An Antibody Fv Against a Secretion-Signal Domain from Bacteroidota

The target is a secretion system C-terminal sorting domain-containing protein from an unclassified member of the Bacteroidota. Domains of this kind mark proteins for export by the type IX secretion system.

Target sequence: MFPETSSQPCLYQNYPNPFYYSTKISYSFNEPGFVTLNIYDLQGRKIKSLVNEFQKAGTFSVIVGGSELTTGIYFYKMEVGNEYMDVKKLILLR

The site studied here combines a strand surface with a neighboring loop. Y40, F75, M85 and V87 offer nonpolar or aromatic surface on the strands, with K77 and E79 among them. The loop from D41 to K46 includes the small G44 and ends in two basic residues, R45 and K46.

The binder is an antibody Fv, a heavy-chain variable domain paired with a light-chain one, each numbered sequentially from its first residue.

Starting design: VH: QVQLQESGPELVKPGASVKISCKASGYTFTRWEMSWVKQSNGKSLEWIGIIDPDNGNTNYNQKFKGKATLTVDQASSTAYMQLNSLTSEDSAVYYCVRQGFLGLGKTYWGQGTTLTVSS VL: DIVLTQSPSSIYASLGERVTLTCKASQDVSDYVNWFQQKPGKSPKTLIYRTDNLQDGVPSRFSGGGSGQDYSLTISSLEFEDIGIYYCLQGFYYPKTFGGGTRLEIK

The predicted pose of the binder on its target:
């Protein structure tokens, strides 16, 4: 079965989640665009900027190491072209 | 303590421009987004837009594109909003609001800047 | 644009009463709802962020709840200082939008 040929970007849930050591955040989109991907804490403070650049269409991933964060719940948000936005939770256990 | 100090009241003529400042203190300026909000007649609230002080990226309410321009100066921890081509409909109180992304998290409001556009 | 419908538009309640305000979104906003209070002539003060988290300095008699499209703010025992207008705000969709407010008065 082929995935839908949606023009919508997609932000995937990080895997593993919860994680102890590292996790992978993946996303995809069908049209070139400017992508931002950031991690925020529960207070809404930006903890880390993972992506802030123009990217061609495709599927991408970035690795987040657990040593960069303290144990807890975080959010990561992706924006593409100022129109697409999605957010997911990630959970670090130690 | 987080504080947002806005510039003082403005009385301006139609057609002019004004630049409202919002000086932030008590936190790391580049780690929190700054929104601007218009309040008309003491009641109606409208979100104007948001700027990420870290990189200058903005997202505007379509209603305010061309009317408002958001910028920051990291060195002085100050956000700015310029309003152009002023009309009486722009008379309002304008707030800067420090928010986390999507309004998630601890939120602080400036004291407000009253703008009066009068001929 | 996401429409936030606040009800009731006005509340007249006695000191010590439990008061509940509601905010209904035109679609699921995934718990990204804040509540703030504005007293006459003053700037807004945030009470609750992300549905049920209490902002620093806000009395514990305030609480928030809900999910999906339906959110609420509760004052467990009304005090005189709680007079004002209460607004909800959704941040999940651009543009960010506000409710029309609920005016709370003491009878």
């Amino acid at each position: 079965m082929f995935p839908e040929t949606s023009s919508q970007p997609c932000l995937y849930q990080n895997y593993p989640n919860p994680f102890y050591y590292s996790t992978k955040i993946s996303y995809s989109f069908n049209e070139p665009g400017f992508v931002t991907l950031n991690i925020y804490d529960l207070q809404g403070r930006k903890i880390k900027s993972l992506v802030n650049e123009f990217q061609k269409a495709g599927t991408f991933s970035v690795i987040v190491g657990g040593s960069e964060l303290t144990t807890g719940i975080y959010f990561y948000k992706m924006e593409v072209g100022n129109e697409y936005m999605d957010v997911k939770k990630l959970i670090l256990l130690r | 303590q987080v504080q947002l100090q806005e510039s003082g009241p403005e009385l301006v003529k139609p057609g002019a421009s004004v630049k409202i400042s919002c000086k932030a203190s008590g936190y790391t300026f580049t780690r929190w987004e700054m929104s601007w909000v218009k309040q008309s007649n003491g009641k109606s609230l409208e979100w104007i837009g948001i700027i990420d002080p870290d990189n200058g990226n903005t997202n505007y309410n379509q209603k305010f594109k061309g009317k408002a321009t958001l910028t920051v100066d990291q060195a002085s921890s100050t956000a700015y909003m310029q309003l152009n081509s002023l009309t009486s409909e722009d008379s309002a109180v304008y707030y800067c609001v420090r928010q986390g992304f999507l309004g998630l998290g601890k939120t602080y409001w400036g004291q407000g800047t009253t703008l009066t556009v009068s001929s | 644009d996401i429409v936030l419908t606040q009800s009731p538009s006005s509340i007249y309640a006695s000191l010590g009463e439990r008061v509940t305000l509601t905010c209904k979104a035109s679609q699921d906003v995934s718990d990204y709802v804040n509540w703030f209070q504005q007293k006459p002539g003053k700037s807004p003060k945030t009470l609750i962020y992300r549905t049920d988290n209490l902002q620093d300095g806000v009395p514990s008699r305030f609480s928030g709840g809900g999910s999906g499209q339906d959110y609420s703010l509760t004052i467990s025992s009304l005090e005189f200082e709680d007079i004002g207008i209460y607004y909800c705000l959704q941040g999940f969709y651009y543009p960010k939008t506000f409710g029309g407010g609920t005016r709370l008065e003491i009878k």

In the starting model, heavy-chain W32 lay against Q43, G44 and R45, heavy-chain D52 and D54 formed salt bridges with K46, and heavy-chain E33 formed one with K77. Heavy-chain F101 covered the strand surface. Structures and binding effects alike were computed with a model, not measured. Each mutant was compared with the best design so far.

The first mutant carried heavy-chain L102Y. L102, in CDR-H3, packed against K77 and V87 of the target. Relative to the best design so far, the predicted affinity was neither raised nor lowered, so L102 stayed. Y102 kept its contact with K77, lost V87 and gained a hydrogen bond to E79. The new polar contact may have offset the lost nonpolar one.

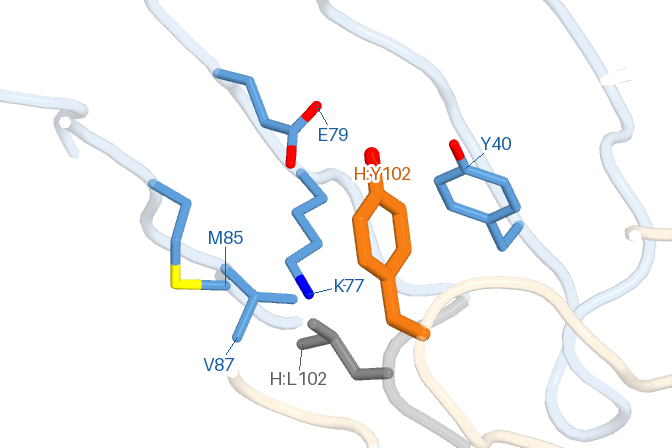
Heavy-chain L102Y, with the old side chain in gray, the new one in orange and target residues Y40, K77, E79, M85 and V87 in blue. The close-ups each come from a single predicted structure, whose polar contacts are dashed; only those that persist from model to model count as bonds in the text.

Next came heavy-chain W32R + F101L. W32, in CDR-H1, packed against Q43, G44 and R45, while F101, in CDR-H3, packed against Y40, G44, F75, K77 and V87. When both replacements were put into the binder, predicted affinity for the target fell, and neither was kept. The model could not place the mutant reliably. Both changes removed aromatic surface, which may have contributed, but the pair cannot be separated here.

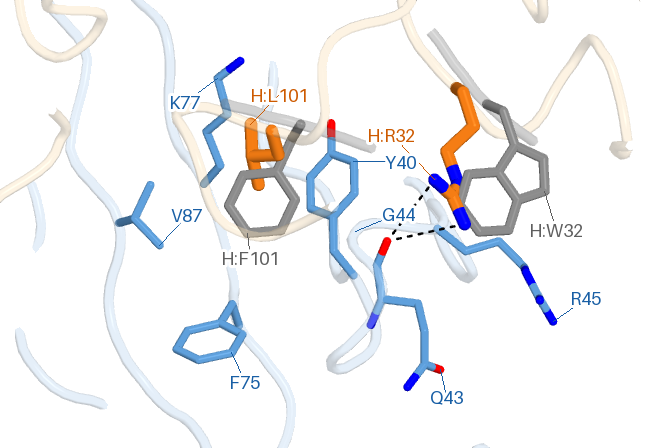
Heavy-chain W32R and F101L, with target residues Y40, Q43, G44, R45, F75, K77 and V87.

The next mutant was heavy-chain G100Y. G100, in CDR-H3, made only slight contact with the target's G44. Now predicted binding got much worse, and the glycine was retained. No dependable position emerged for Y100. A likely reason is size: a large side chain replaced a residue that has none.

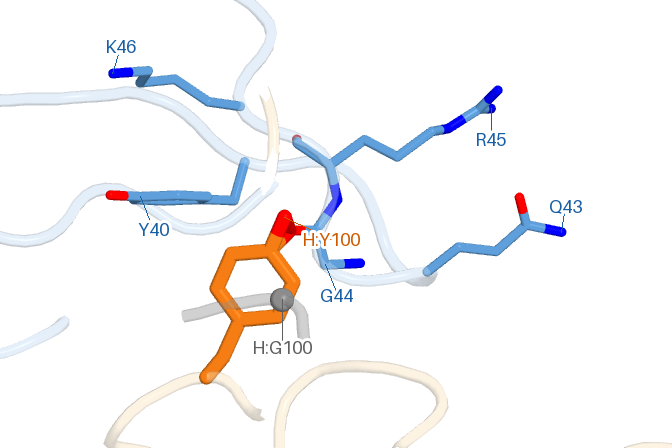
Heavy-chain G100Y, with target residues Y40, Q43, G44, R45 and K46.

Heavy-chain L104W followed. L104, also in CDR-H3, packed against F75. Relative to the best design so far, predicted affinity was neither raised nor lowered, and L104 remained. W104 packed instead against L42, Q43 and G44, so one set of contacts was probably exchanged for another of similar worth.

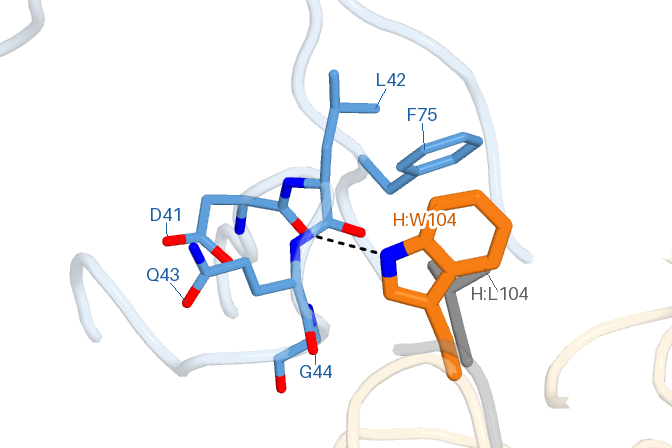
Heavy-chain L104W, with target residues D41, L42, Q43, G44 and F75.

Heavy-chain D52S + F101R changed two loops together. D52, in CDR-H2, formed a salt bridge with K46, and F101 still covered Y40, G44, F75, K77 and V87. When the pair was put into the binder, predicted affinity fell steeply, and the design was left unchanged. The model gave no trustworthy placement. Charge offers a plausible reason, since the mutant lost an acid that faced K46 and gained a base near K77, though the two effects were not separated.

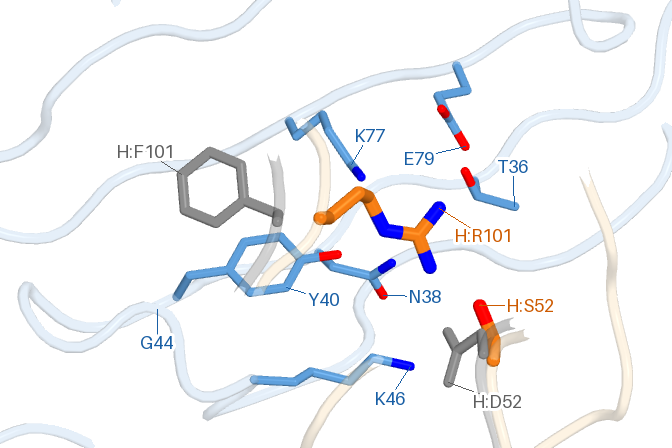
Heavy-chain D52S and F101R, laid onto the earlier design's pose, with target residues T36, N38, Y40, G44, K46, K77 and E79.

Heavy-chain N55S + F101L was tried next. N55, in CDR-H2, only grazed K46 and N52, whereas F101 made the broad contacts already described. Predicted binding got better, and both replacements were carried forward. S55 still touched N52 lightly, and L101 kept Y40, F75, K77 and V87 while losing G44. Elsewhere, heavy-chain E33 gained a hydrogen bond to Y40, light-chain R50 gained one to the backbone of L42, and light-chain Y94 packed against M85. These added contacts may explain the gain, but the credit cannot be divided between the two replacements.

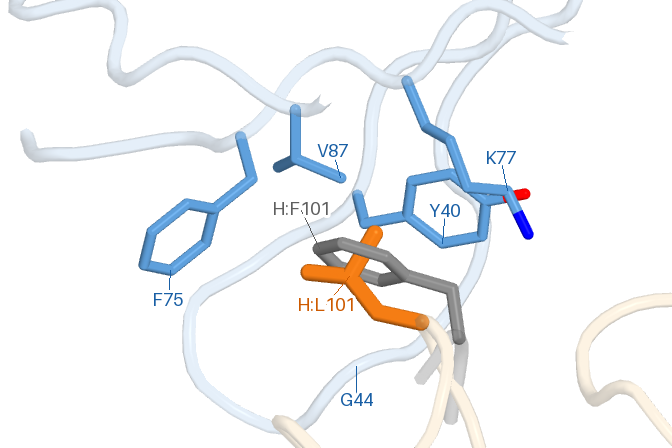
Heavy-chain F101L, with target residues Y40, G44, F75, K77 and V87.

The next mutant joined heavy-chain W32D to light-chain F92L. W32 still packed against Q43, G44 and R45, and F92, in CDR-L3, lightly touched M85 and D86. Relative to the best design so far, predicted affinity was lowered greatly, and both original residues stayed. Neither new residue was placed with confidence. Losing the broad aromatic side chain of W32 may have mattered, although F92L came with it.

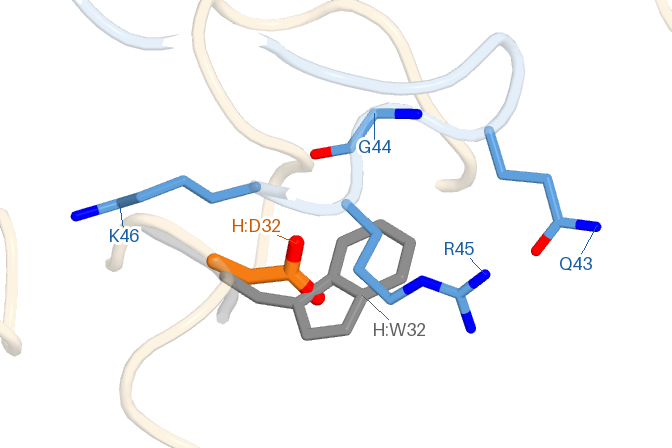
Heavy-chain W32D, laid onto the earlier design's pose, with target residues Q43, G44, R45 and K46.

Heavy-chain G105I was a single replacement in CDR-H3, where G105 lightly touched Q43 and G44. When it was put into the binder, predicted affinity fell sharply, and G105 was kept. The model found no reliable arrangement. The added bulk probably did not fit this part of the loop.

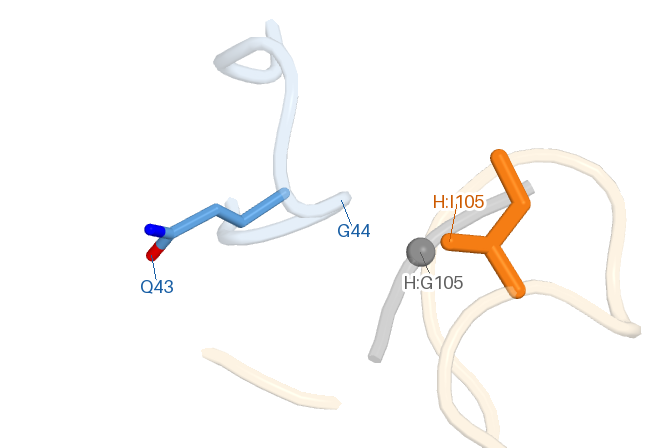
Heavy-chain G105I, with target residues Q43 and G44.

Heavy-chain W32Q + L101D then altered two packing residues. W32 contacted Q43, G44 and R45, and L101 contacted Y40, F75, K77 and V87. Predicted binding got much worse, and neither replacement was retained. The pose was again uncertain. Both changes put a polar side chain where a largely nonpolar one had packed, a likely reason for the loss, though the share of each is unknown.

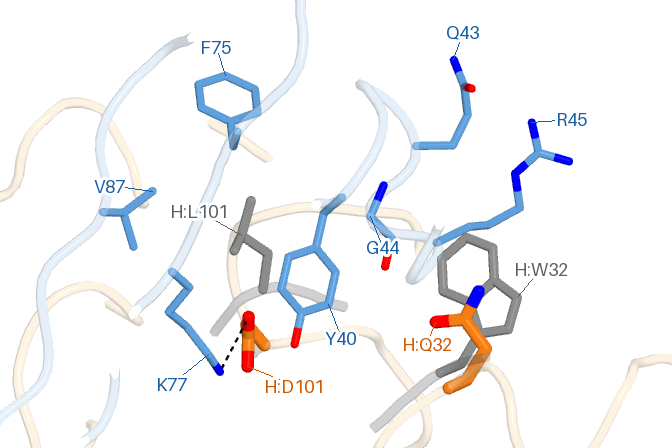
Heavy-chain W32Q and L101D, with target residues Y40, Q43, G44, R45, F75, K77 and V87.

Heavy-chain G100Y + L101I followed. G100 grazed G44, while L101 packed against Y40, F75, K77 and V87. Relative to the best design so far, predicted affinity was lowered by a wide margin, so both residues stayed. No clear placement was obtained. G100Y alone had also fared far worse, so its bulk is a likely contributor, while the effect of L101I remains unknown.

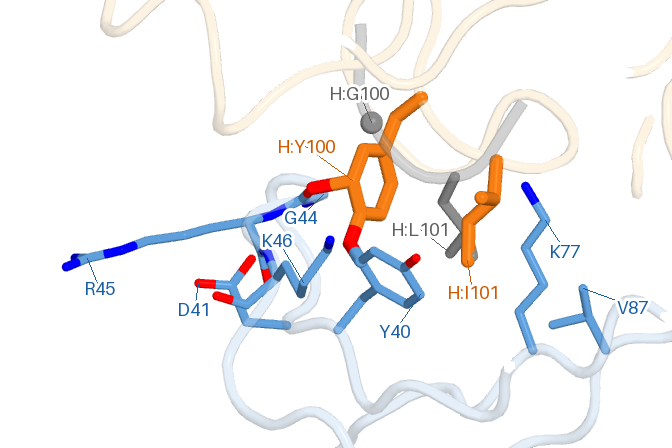
Heavy-chain G100Y and L101I, with target residues Y40, D41, G44, R45, K46, K77 and V87.

Heavy-chain L104F + K106R came next. L104 now made slight contact with L42 and V87, and K106 packed against Q43 and shared a backbone-to-backbone hydrogen bond with it. When both replacements were put into the binder, predicted affinity fell, and they were dropped. F104 packed against G44 and F75, and R106 still packed against Q43 but without the hydrogen bond. The bond from light-chain R50 to the backbone of L42 was also lost. These mixed changes do not clearly explain the result.

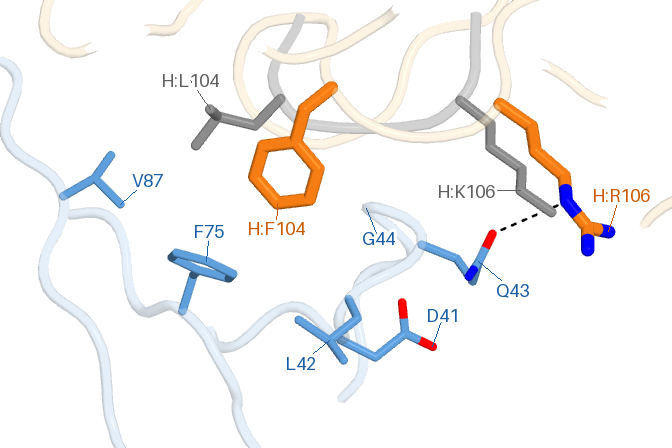
Heavy-chain L104F and K106R, with target residues D41, L42, Q43, G44, F75 and V87.

Light-chain F92K was tested alone. F92 had only light contact with M85 and D86. Predicted binding got better, and K92 was carried forward. The lysine formed a salt bridge with D86, and this pairing of opposite charges probably helped more than the weak aromatic contact it replaced.

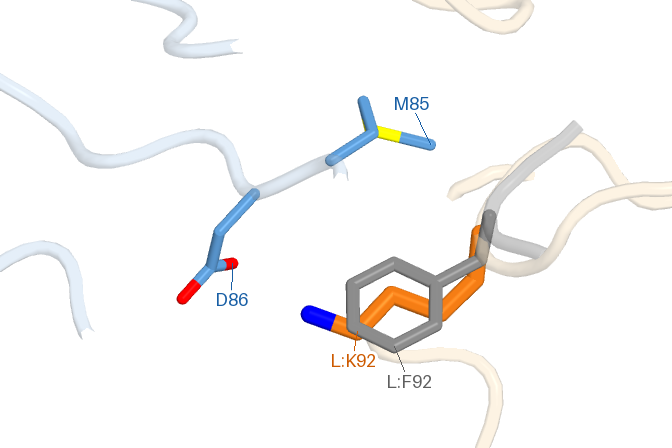
Light-chain F92K, with target residues M85 and D86.

Heavy-chain D54E + G100K was next. D54, in CDR-H2, formed a salt bridge with K46, and G100 lightly touched G44. Relative to the best design so far, predicted affinity was greatly lowered, and both residues were kept. The model did not settle on a pose. As with G100Y, a long side chain at position 100 may have been too large, but D54E was never tested apart from it.

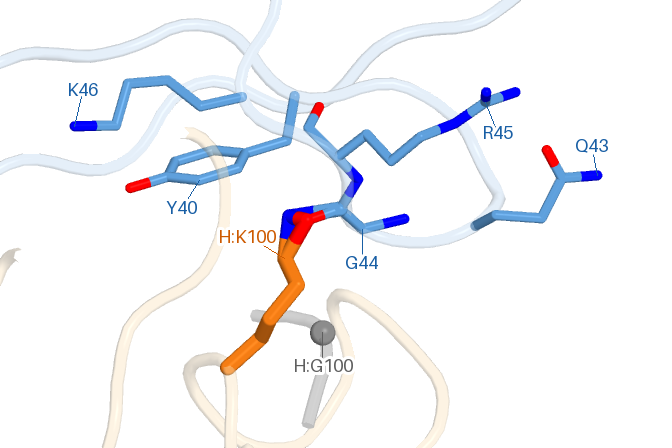
Heavy-chain G100K, with target residues Y40, Q43, G44, R45 and K46.

Heavy-chain S55E returned to CDR-H2, where S55 only brushed N52. When it was put into the binder, predicted affinity rose, and E55 joined the design. It formed a salt bridge with K46, hydrogen bonds to S49 and N52, and packing contact with N52. The backbone of heavy-chain Y60 also gained a hydrogen bond to N82. An acid near a basic lysine is the simplest likely reason.

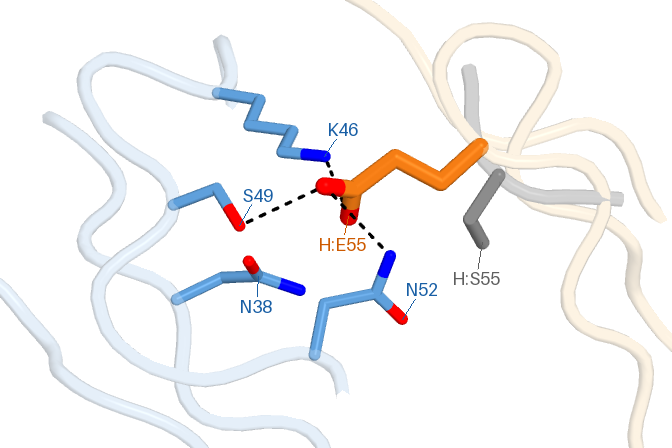
Heavy-chain S55E, with target residues N38, K46, S49 and N52.

Light-chain Y94Q was a single replacement in CDR-L3. Y94 formed a hydrogen bond to E79 and packed against M85. Predicted binding stayed where it was, and Y94 was kept. Q94 still packed against M85 but lost the bond to E79, which suggests that this bond contributed little in the model.

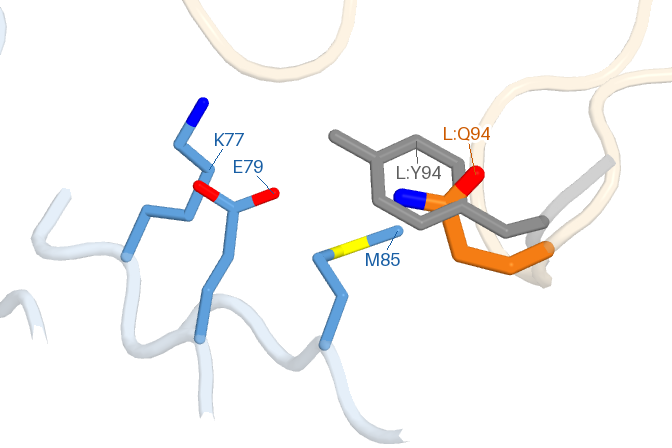
Light-chain Y94Q, with target residues K77, E79 and M85.

The following mutant paired heavy-chain L104I with light-chain G91N. L104 no longer had a steady contact with the target, and G91 lightly touched M85. Relative to the best design so far, predicted affinity was raised, and both replacements were carried forward. I104 packed against G44 and F75, while N91 still made only slight contact with M85. Heavy-chain L101 gained packing and a backbone-to-backbone hydrogen bond with G44, but E33 lost its packing on Y40, and K106 lost its contacts with Q43. The new nonpolar contact at 104 may have helped, but F104 had reached the same two residues in a weaker mutant, so contacts alone do not settle the matter.

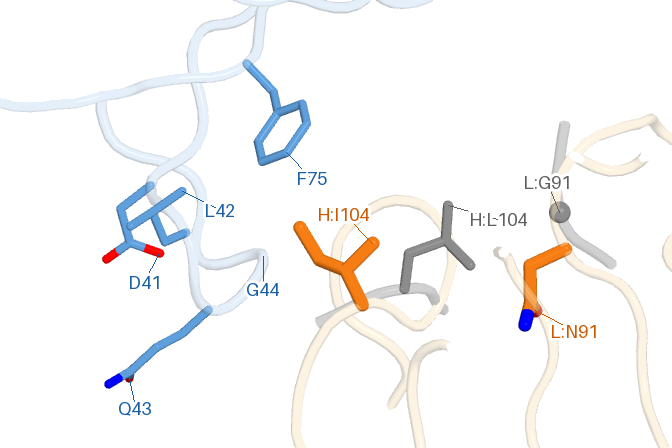
Heavy-chain L104I and light-chain G91N, with target residues D41, L42, Q43, G44 and F75.

Heavy-chain D52Y returned to the aspartate that formed a salt bridge with K46. When it was put into the binder, predicted affinity fell steeply, and D52 was retained. Y52 formed hydrogen bonds to K77 and E79, but E33 lost its bond to Y40, N57 its packing on T36, and N59 its packing on N82. The new bonds probably did not make up for the lost negative charge near K46.

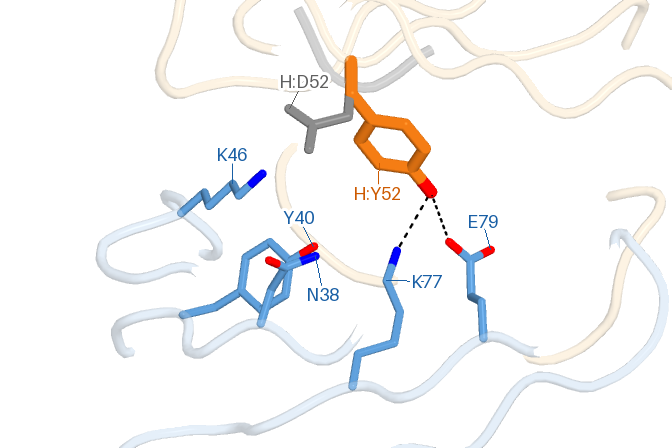
Heavy-chain D52Y, with target residues N38, Y40, K46, K77 and E79.

The overall best was therefore the mutant that added L104I and G91N. It carried heavy-chain N55E, F101L and L104I with light-chain G91N and F92K, and its predicted affinity was far better than that of the starting design.

Final design: VH: QVQLQESGPELVKPGASVKISCKASGYTFTRWEMSWVKQSNGKSLEWIGIIDPDEGNTNYNQKFKGKATLTVDQASSTAYMQLNSLTSEDSAVYYCVRQGLLGIGKTYWGQGTTLTVSS VL: DIVLTQSPSSIYASLGERVTLTCKASQDVSDYVNWFQQKPGKSPKTLIYRTDNLQDGVPSRFSGGGSGQDYSLTISSLEFEDIGIYYCLQNKYYPKTFGGGTRLEIK

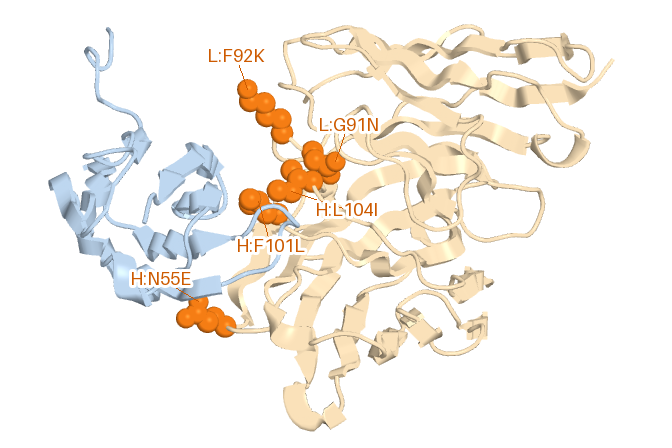
The whole final complex, with the target in pale blue, the binder in pale orange and the side chains that differ from the start as orange spheres.

For this target, the predictions favor acids in CDR-H2 facing K46. D52 and E55 have the clearest support, because D52Y and S55E were each tested alone. D54 also pairs with K46, but its only replacement came with a change at G100. E33 is modelled in a salt bridge with K77, though it was never varied.

The strand surface of Y40, F75, K77 and V87 appears to suit a nonpolar side chain at heavy-chain 101. Leucine appeared in an improved pair, while arginine and aspartate appeared in much weaker ones. W32 is best left as a broad aromatic against Q43, G44 and R45, since every mutant that replaced it fared worse, though always with a second change. Position 104 accepted tryptophan without loss, and isoleucine was part of a gain.

On the light chain, a basic residue at 92 was favored on its own. Its salt bridge with D86 is not among the confident contacts of the final model, however, so that explanation remains tentative. Finally, the predictions favor keeping G100 and G105 small: G100Y and G105I each failed alone by a wide margin in the model. What to avoid, then, is bulk at those glycines, loss of the acid at 52, and charge at 101.